Reading a nanobody interface on an LSM domain protein, one mutation at a time

The target is an LSM domain protein from Eubacteriales, and the binder is a nanobody; residues in both are numbered straight along the chain shown.

Target sequence: MVNIWDFANSSIVKLRTIEGNEYKGKVVCVDDAEEDEEVTEDSITIDVKGKYIGFNQSEIEIIEEVK

Starting nanobody sequence: QVQLQESGGGLVAAGGSLRLSCAASGNSRRLSVMGWYRQAPGKERELVASISRLGVTNYADSVKGRFTISRDNAKNTVYLAMASLKPEDTAVYYCAAIRPHIRIFPPDDPAAYNYWGQGTQVTVSS

This is the structural model for those sequences.
């Protein structure tokens, strides 16, 4: 299982979702889950060509740092 | 429930400097992105600068090199240091923030932001 917190200091990542969609972008934020909120998973947000897209930990099949 | 409170606005001569602050209160430790928008009379609200919890910044072209956004995560406070101010910078400046785990539009789209302050007036005299 990937751990998105390993990428909090990464500049650019490549990410594939469990549904097979692929994204490449700059890491904007990594956030922890909060029990008193509707969202119960840690998440990573990346900048894909000017759009910030968030992914829950469970949506991510593969994440890799790009040199 | 998050409340944003701006401070630091005012009247300044062209070429001068101001520093805006925005403190977040309430359940505020989970603000992924904070930023500043401005709205001049007769114009639409536009992004000035944004900063993520990790320190990733975005600036409007019109302020690059003159304005610096920074953030103190322990205080949930964002700052905008404004230098070399021009009359064209005159506007109401709004603090804004995005919660985690929300699908996010571009950082320069005001619809992406969940929370807004009441605004602080910055007036730059010629």
């Amino acid at each position: 299982m990937v751990n998105i917190w390993d990428f909090a200091n990464s500049s650019i990542v490549k990410l594939r979702t469990i549904e097979g969609n692929e994204y490449k972008g700059k890491v904007v934020c990594v956030d922890d889950a909060e029990e008193d909120e509707e969202v119960t998973e840690d998440s990573i947000t990346i900048d894909v060509k000017g759009k910030y897209i968030g992914f829950n930990q469970s949506e991510i099949e593969i994440i890799e740092e790009v040199k | 429930q998050v409340q944003l409170q701006e401070s630091g606005g005012g009247l300044v001569a062209a070429g001068g400097s101001l520093r805006l602050s925005c403190a977040a209160s309430g359940n505020s430790r989970r603000l992924s992105v904070m930023g500043w928008y401005r709205q001049a009379p007769g114009k639409e609200r536009e992004l000035v600068a944004s900063i993520s919890r990790l320190g990733v910044t975005n600036y409007a072209d019109s302020v690059k090199g003159r304005f610096t956004i920074s953030r103190d995560n322990a205080k949930n406070t964002v700052y905008l240091a404004m230098a070399s101010l021009k009359p064209e910078d005159t506007a109401v400046y709004y603090c804004a923030a995005i919660r985690p785990h929300i699908r996010i539009f571009p950082p320069d789209d005001p619809a992406a932001y969940n929370y807004w302050g009441q605004g602080t007036q910055v007036t730059v005299s010629s």

The structures and binding outcomes discussed here are all computed, not measured, and only experiments could confirm them.

The first candidate carries V to D at position 56, in CDR2 of the binder. In the parent, which is the starting design, V56 rests against the target's K26 and V28. Swapping in this mutation is predicted to leave the nanobody a weaker binder of the target. The model of the new complex is too uncertain to show where D56 goes. A likely reason is that a charged side chain is a poor replacement for a nonpolar one beside V28, even with a lysine nearby. The parent stays as it was.

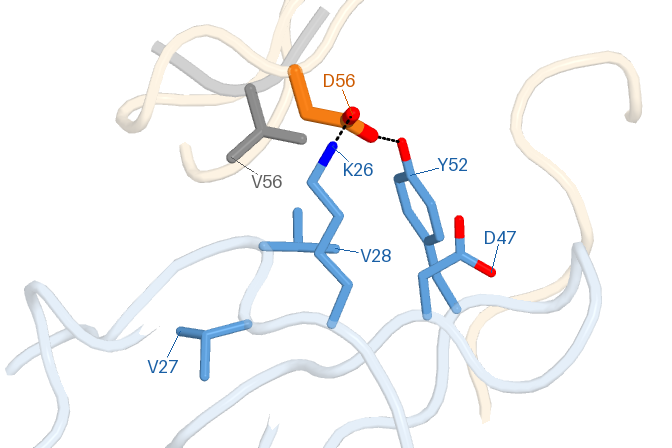
V to D at position 56, with the old side chain in gray, the new one in orange and the target's K26, V27, V28, D47 and Y52 in blue. Dashes in these pictures mark polar contacts in a single prediction; the text goes by what most predictions agree on, which may be fewer bonds.

Next, R to L at position 29, in CDR1. R29 has no lasting contact with the target in the parent. If the binder undergoes this mutation, its complex with the target is expected to form about as readily. L29 finds no lasting contact either, and the one recorded loss is elsewhere: the side chain of R53 gives up its hydrogen bond to the target's backbone at V30. The near-tie probably reflects a side chain that was doing little here. The parent is kept.

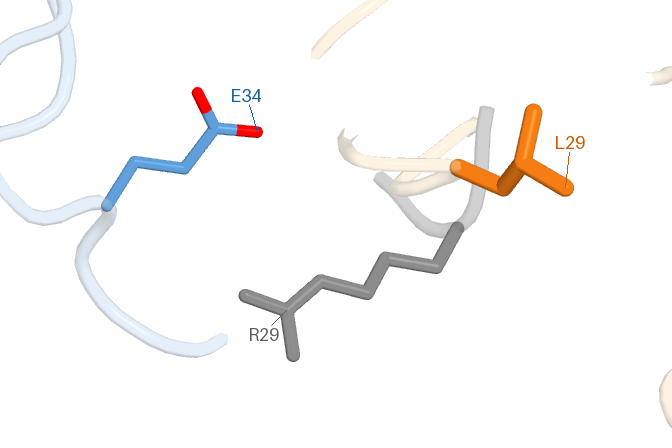
R to L at position 29 in the binder, near the target's E34.

The next candidate has L to A at position 54, in CDR2. The parent's L54 packs against A8, V28 and C29 of the target. This mutation, when compared with the parent, produces looser predicted binding. No trustworthy pose comes with it, so the new contacts can't be read. The simplest inference is size: alanine is too small to cover the nonpolar surface that leucine covers. The parent is unchanged.

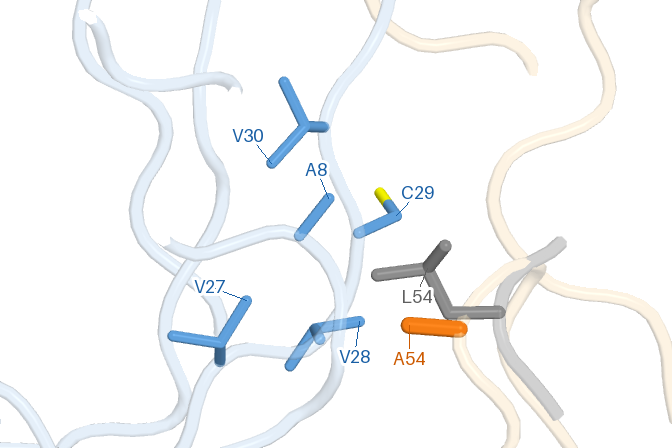
L to A at position 54 in the binder, with the target's A8, V27, V28, C29 and V30.

Three mutations come together in the following candidate: R to K at position 30 in CDR1, L to V at position 54 in CDR2, and I to M at position 104 in CDR3. In the parent, R30 lies against the target's E34, L54 packs on A8, V28 and C29, and I104 only grazes Y52 and I53. With all three in place, predicted binding to the target is weaker than for the parent. The model can't place the new side chains reliably, and the three effects can't be separated. Valine is shorter than leucine, so lost packing at position 54 may contribute. The parent carries on.

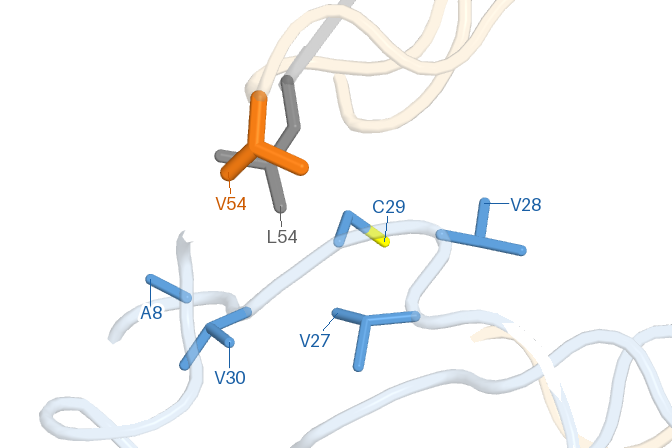
L to V at position 54 in the binder, with the target's A8, V27, V28, C29 and V30.

Now two mutations: R to Y at position 29 in CDR1 and R to N at position 99 in CDR3. R29 has no lasting contact in the parent, while R99 forms a salt bridge with the target's E37. Against the target, this double mutant is predicted to perform worse than the parent. Its pose is unreliable. Asparagine has no charge to offer a glutamate, so the missing salt bridge is a reasonable suspect, though Y29 could also matter. The parent remains.

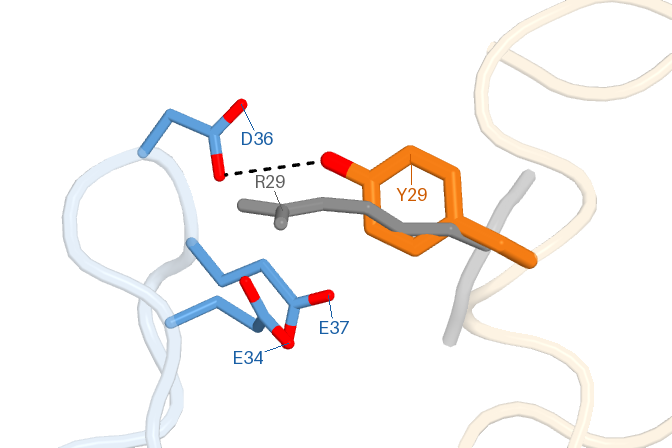
R to Y at position 29 in the binder, near the target's E34, D36 and E37.

The next candidate has R to Q at position 53, in CDR2. R53 is busy in the parent: it packs on the target's C29, hydrogen bonds through its side chain to the backbone of V30, and forms a salt bridge with D31. Swapping in this mutation is predicted to leave the nanobody a stronger binder of the target. Q53 keeps only the hydrogen bond to V30. Elsewhere L54 now reaches V27, and N58 hydrogen bonds to Y52. These gains may outweigh the lost salt bridge, perhaps because a neutral side chain gives up less when it leaves water. This candidate becomes the parent.

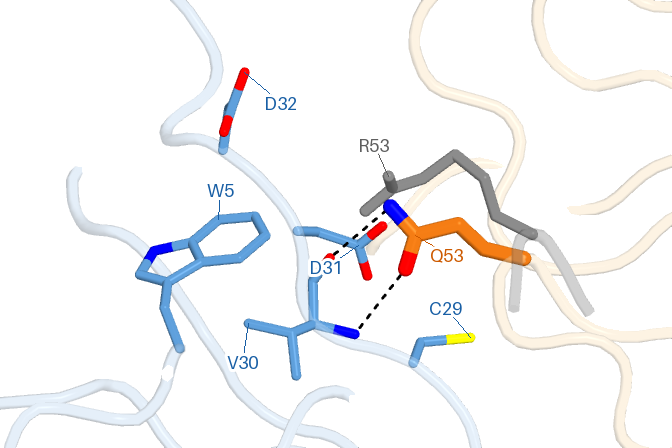
R to Q at position 53 in the binder, with the target's W5, C29, V30, D31 and D32.

On the new parent come S to N at position 52 in CDR2, with I to L at position 102 and F to Y at position 105, both in CDR3. S52 packs on the target's V28 and hydrogen bonds through its side chain to that residue's backbone. I102 packs on G54, and F105 packs on Y52 while pairing with it backbone to backbone. If the binder undergoes these mutations, its complex is predicted to form far less readily. No reliable pose shows why. Asparagine is bulkier than serine, which may crowd V28, but the result belongs to all three mutations. The parent stays.

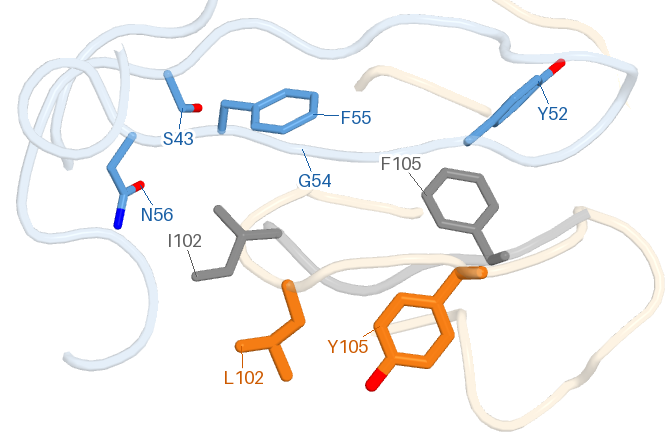
F to Y at position 105 and I to L at position 102 in the binder, with the target's S43, Y52, G54, F55 and N56.

Another triple follows: R to Q at position 30 in CDR1, V to G at position 56 in CDR2, and R to Q at position 99 in CDR3. In the parent, R30 packs on the target's D32 and E34 and hydrogen bonds through its side chain to the backbone of D32. V56 packs on K26 and V28, and R99 has a salt bridge with E34. These mutations together, when compared with the parent, produce much looser predicted binding. The modelled pose is not dependable. Two positive charges facing acidic residues are gone, along with a nonpolar side chain, and any of these losses could hurt. The parent is retained.

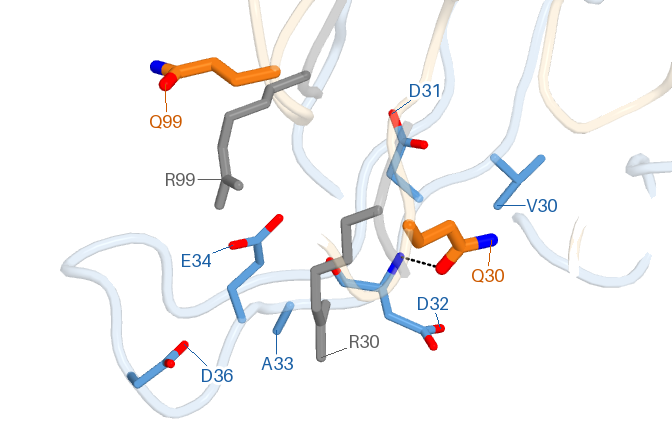
R to Q at positions 30 and 99 in the binder, with the target's V30, D31, D32, A33, E34 and D36.

Next is P to R at position 106, in CDR3. P106 merely brushes the target's G50 in the parent. With this mutation in place, predicted binding to the target is stronger than for the parent. R106 itself makes only light contact with K49, G50 and K51, and two of those are lysines, so charge attraction is an unlikely cause. The larger changes lie elsewhere. Q53 gains a hydrogen bond to D31, and H101 packs on D31 and hydrogen bonds through its side chain to the backbone of D32. In exchange, R30 leaves E34, S32 loses its hydrogen bond to D31, and I104 loses I53. Replacing a rigid proline may let the loop settle differently. This candidate is the new parent.

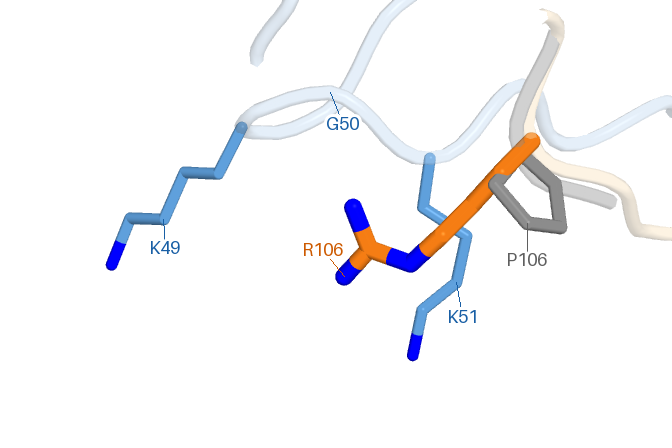
P to R at position 106 in the binder, with the target's K49, G50 and K51.

Two mutations are made on it: V to L at position 56 in CDR2 and R to F at position 103 in CDR3. V56 packs on the target's K26 and V28. R103 pairs backbone to backbone with G54 and forms a salt bridge with E59. Against the target, this double mutant is predicted to perform worse than the parent. L56 keeps both of the valine's contacts, and F103 keeps the backbone pairing but not the salt bridge. H101 gains a backbone hydrogen bond to D31, while Q53 loses its bond to D31 and L54 loses both V27 and its backbone pairing with V28. Phenylalanine cannot answer the charge of E59, a likely part of the cost, though L56 isn't cleared. The parent stands.

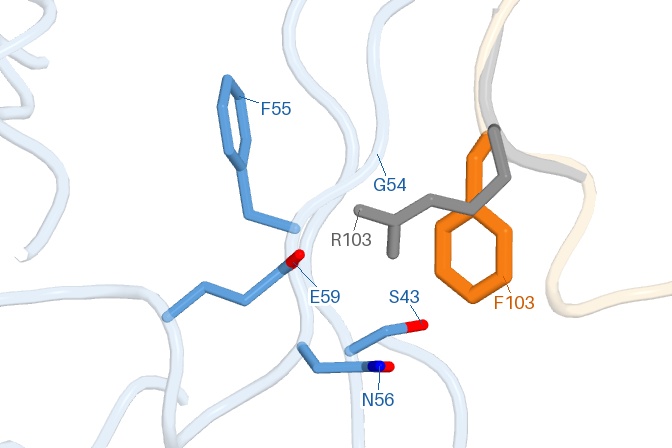
R to F at position 103 in the binder, with the target's S43, G54, F55, N56 and E59.

The next pair sits in CDR1: R to Y at position 29 and S to R at position 32. In this parent R29 packs on the target's E34 and forms a salt bridge with it, and S32 just grazes C29. Swapping in both is predicted to leave the nanobody about as good a binder of the target. Y29 moves to D36, while R32 packs on C29 and D31 and makes a salt bridge with D31. L54 adds a backbone hydrogen bond to S10, but P100 and H101 lose their packing on D31, and H101 its hydrogen bond to the backbone of D32. One salt bridge seems to have been traded for another. The parent is kept.

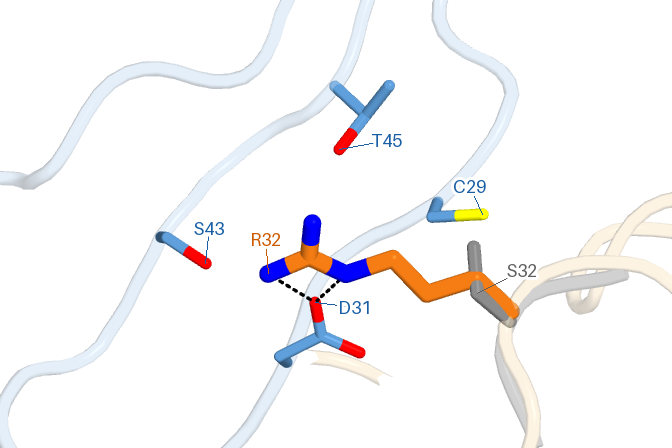
S to R at position 32 in the binder, with the target's C29, D31, S43 and T45.

Then come R to K at position 30 in CDR1 and I to V at position 102 in CDR3. Both old residues touch the target only lightly, R30 near W5, V30 and D32, and I102 near G54. If the binder undergoes these mutations, its complex is predicted to form more readily. K30 has no lasting contact and V102 still grazes G54; the only gain recorded is a backbone hydrogen bond from L54 to S10. The contacts explain little of the improvement, and the pair can't be split. This candidate becomes the parent.

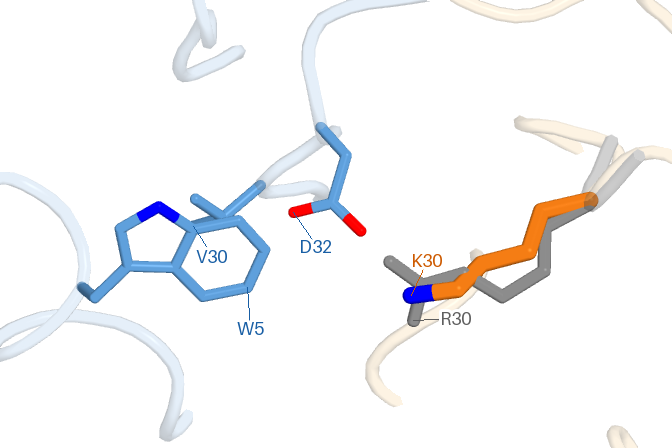
R to K at position 30 in the binder, with the target's W5, V30 and D32.

The following candidate has S to Y at position 52 in CDR2 and R to Y at position 106 in CDR3. S52 packs on the target's V28 and hydrogen bonds through its side chain to the backbone there, while R106 lies loosely along K49, G50 and K51. This pair, when compared with the parent, produces much looser predicted binding. The pose can't be trusted. Tyrosine is far larger than serine and may not fit against V28, but the second mutation shares the blame. The parent remains.

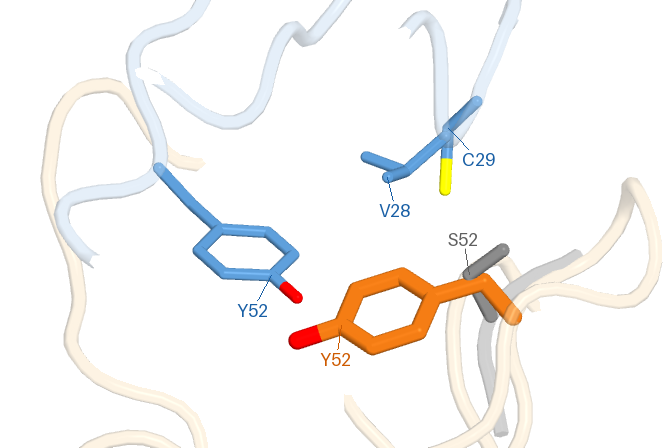
S to Y at position 52 in the binder, with the target's V28, C29 and Y52.

Three mutations follow: S to R at position 32 in CDR1, with H to D at position 101 and I to L at position 104 in CDR3. S32 grazes the target's C29. H101 packs on D31, E34 and V39, and its side chain hydrogen bonds to S43 and to the backbone of D32. I104 packs on K51. With these in place, predicted binding to the target is weaker than for the parent. R32 packs on C29 and D31 and hydrogen bonds to T45, and L104 packs on K51 and I53. D101, however, ends up near E38, and the hydrogen bonds from Q53 to D31 and from L54 to S10 go, as does the packing of P100 on D31. Repulsion between like charges is a plausible cause, though not an isolated one. The parent carries on.

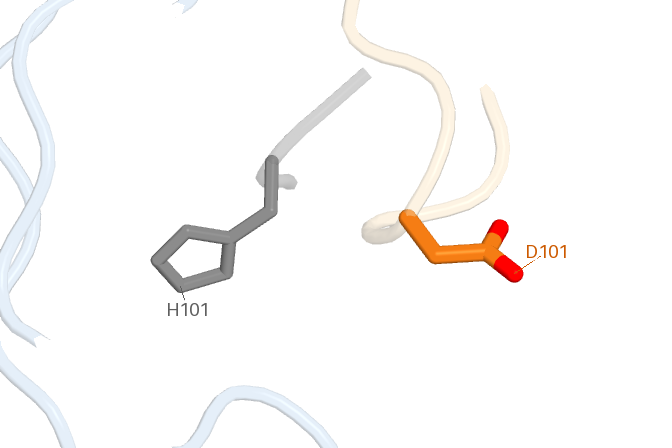
H to D at position 101, with the old binder laid onto the new pose and no target residue close enough to be drawn.

Position 54 in CDR2 returns with L to I. L54 now packs on the target's A8, V27, V28 and C29, pairs backbone to backbone with V28, and has a backbone hydrogen bond to S10. Against the target, this mutant is predicted to perform worse than the parent. I54 keeps V27, V28 and C29 but loses A8 and both backbone links. R106 gains packing on G50, while V33 leaves Y52 and Q53 loses its bond to D31. Isoleucine is as large as leucine, so its different shape is the likelier problem. The parent is unchanged.

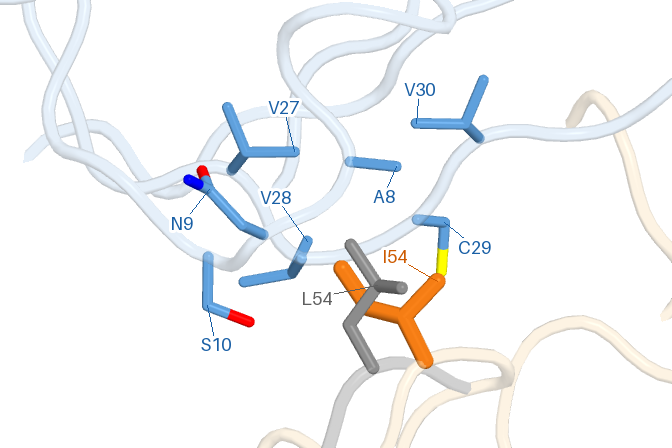
L to I at position 54 in the binder, with the target's A8, N9, S10, V27, V28, C29 and V30.

Next come R to F at position 29 and S to A at position 32, both in CDR1, with S to A at position 52 in CDR2. R29 has a salt bridge with the target's D36, S32 grazes C29, and S52 packs on V28 and hydrogen bonds through its side chain to the backbone there. Swapping in all three is predicted to leave the nanobody a stronger binder of the target. F29 has no lasting contact, A32 still grazes C29, and A52 still packs on V28 without the hydrogen bond. Q53 now pairs backbone to backbone with V28. Small, nonpolar alanine may suit V28 well, but the credit can't be divided. This candidate is the new parent.

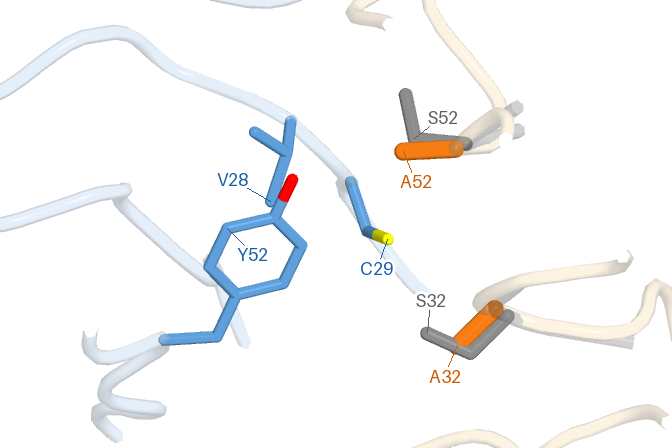
S to A at positions 52 and 32 in the binder, with the target's V28, C29 and Y52.

Three CDR3 mutations are made on it: P to R at position 100, R to Y at position 103 and R to K at position 106. P100 packs on the target's D31. R103 pairs with G54 backbone to backbone, hydrogen bonds through its side chain to the same backbone, and forms a salt bridge with E59. R106 touches K49, G50 and K51 lightly. If the binder undergoes these mutations, its complex is predicted to form far less readily. R100 only grazes E38, Y103 keeps just the backbone pairing, and K106 packs on K51. R99 gains packing and a salt bridge at D36, and I104 gains I53, but H101 loses V39 and its bond to the backbone of D32. The uncharged tyrosine's loss of E59 is a likely contributor. The parent stays.

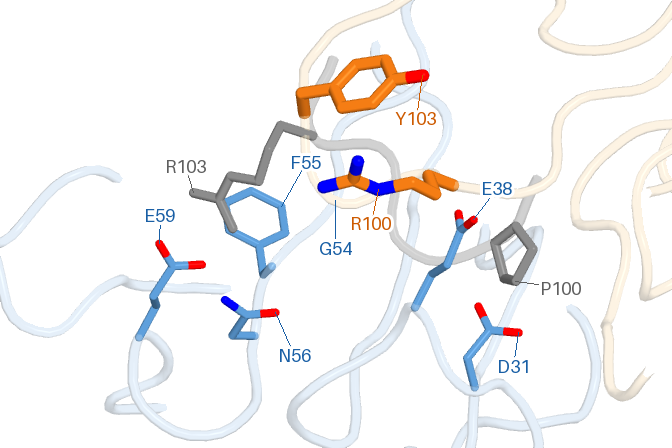
R to Y at position 103 and P to R at position 100 in the binder, with the target's D31, E38, G54, F55, N56 and E59.

Then S to D at position 28 in CDR1 is combined with F to Y at position 105 and N to H at position 114, both in CDR3. S28 grazes the target's E35, F105 packs on Y52 and pairs with its backbone, and N114 has no lasting contact. These mutations, when compared with the parent, produce tighter predicted binding. Y105 keeps both of the phenylalanine's contacts, as its aromatic ring would allow, while D28 and H114 have no lasting contact. Nothing in the contacts accounts for the gain. This candidate becomes the parent.

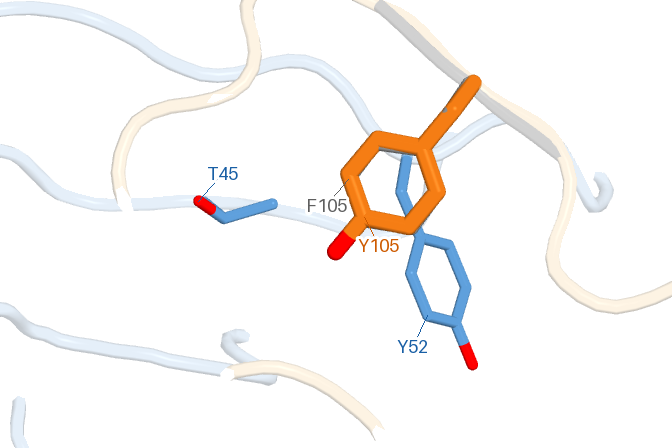
F to Y at position 105 in the binder, with the target's T45 and Y52.

Position 54 in CDR2 is mutated once more, L to Y. L54 packs on the target's A8, V27, V28 and C29 and pairs backbone to backbone with V28. With this mutation in place, predicted binding to the target is weaker than for the parent. Y54 keeps all of that and also packs on N9, S10 and V30, yet Q53 loses its hydrogen bond to D31 and V56 its packing on V28. The larger side chain probably disturbs its neighbours. The parent is kept.

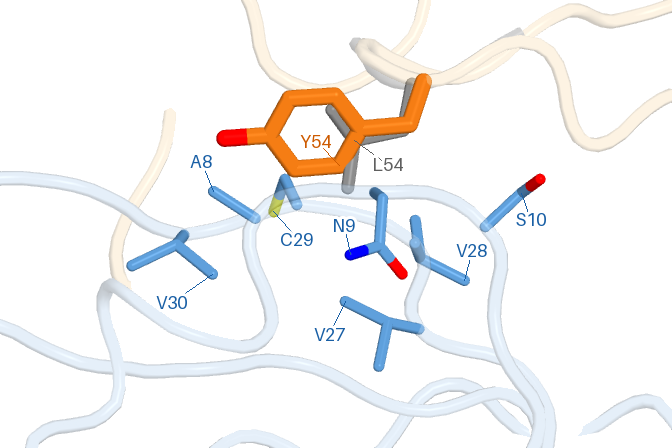
L to Y at position 54 in the binder, with the target's A8, N9, S10, V27, V28, C29 and V30.

The best design overall is therefore the candidate that brought in D28, Y105 and H114 on top of the earlier accepted mutations. It is predicted to bind far better than the starting nanobody, and its modelled interface is a confident one.

Final nanobody sequence: QVQLQESGGGLVAAGGSLRLSCAASGNDFKLAVMGWYRQAPGKERELVASIAQLGVTNYADSVKGRFTISRDNAKNTVYLAMASLKPEDTAVYYCAAIRPHVRIYRPDDPAAYHYWGQGTQVTVSS

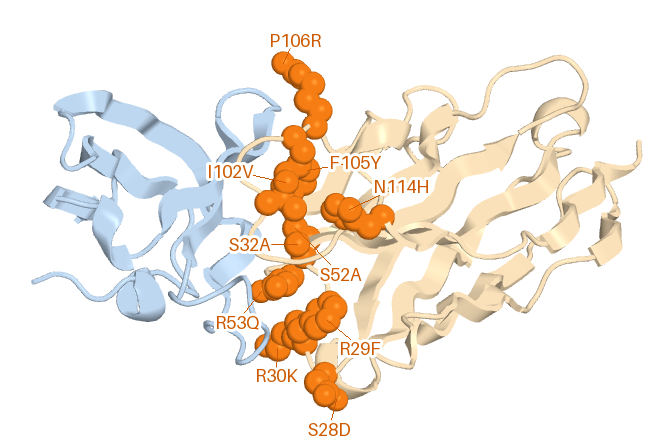
The whole final complex, with the target in pale blue, the binder in pale orange and the side chains that differ from the starting design as orange spheres.

What does this target want from a binder? The predictions favor a nonpolar CDR2 centered on leucine at position 54, against the target's A8, V27, V28 and C29. Alanine, isoleucine and tyrosine each do worse there alone, and valine does worse in company, so both size and shape seem to count. Valine suits position 56, beside K26 and V28; aspartate is worse on its own, while glycine and leucine appear only in weaker combinations. Position 52 seems to want a small residue, serine or alanine, since asparagine and tyrosine both came with large predicted losses in mixed candidates. At position 53, glutamine is favored over arginine, a result that stands on a single mutation.

In CDR3, arginine at position 103 looks worth keeping for the target's E59: phenylalanine and tyrosine both lose that salt bridge, though each arrived with other changes. An aromatic residue at position 105 suits Y52, and histidine at position 101 suits the stretch around D31, D32 and S43. Acidic side chains facing the target's acidic loop are best avoided, with the caution that aspartate at 101 was never tried alone. Arginine at position 106 beats proline by itself, even though its own contacts are light. Position 29 is more forgiving, as leucine alone changes little. The broader lesson is that more contacts do not guarantee stronger predicted binding: a good mutation here also leaves its neighbours in place.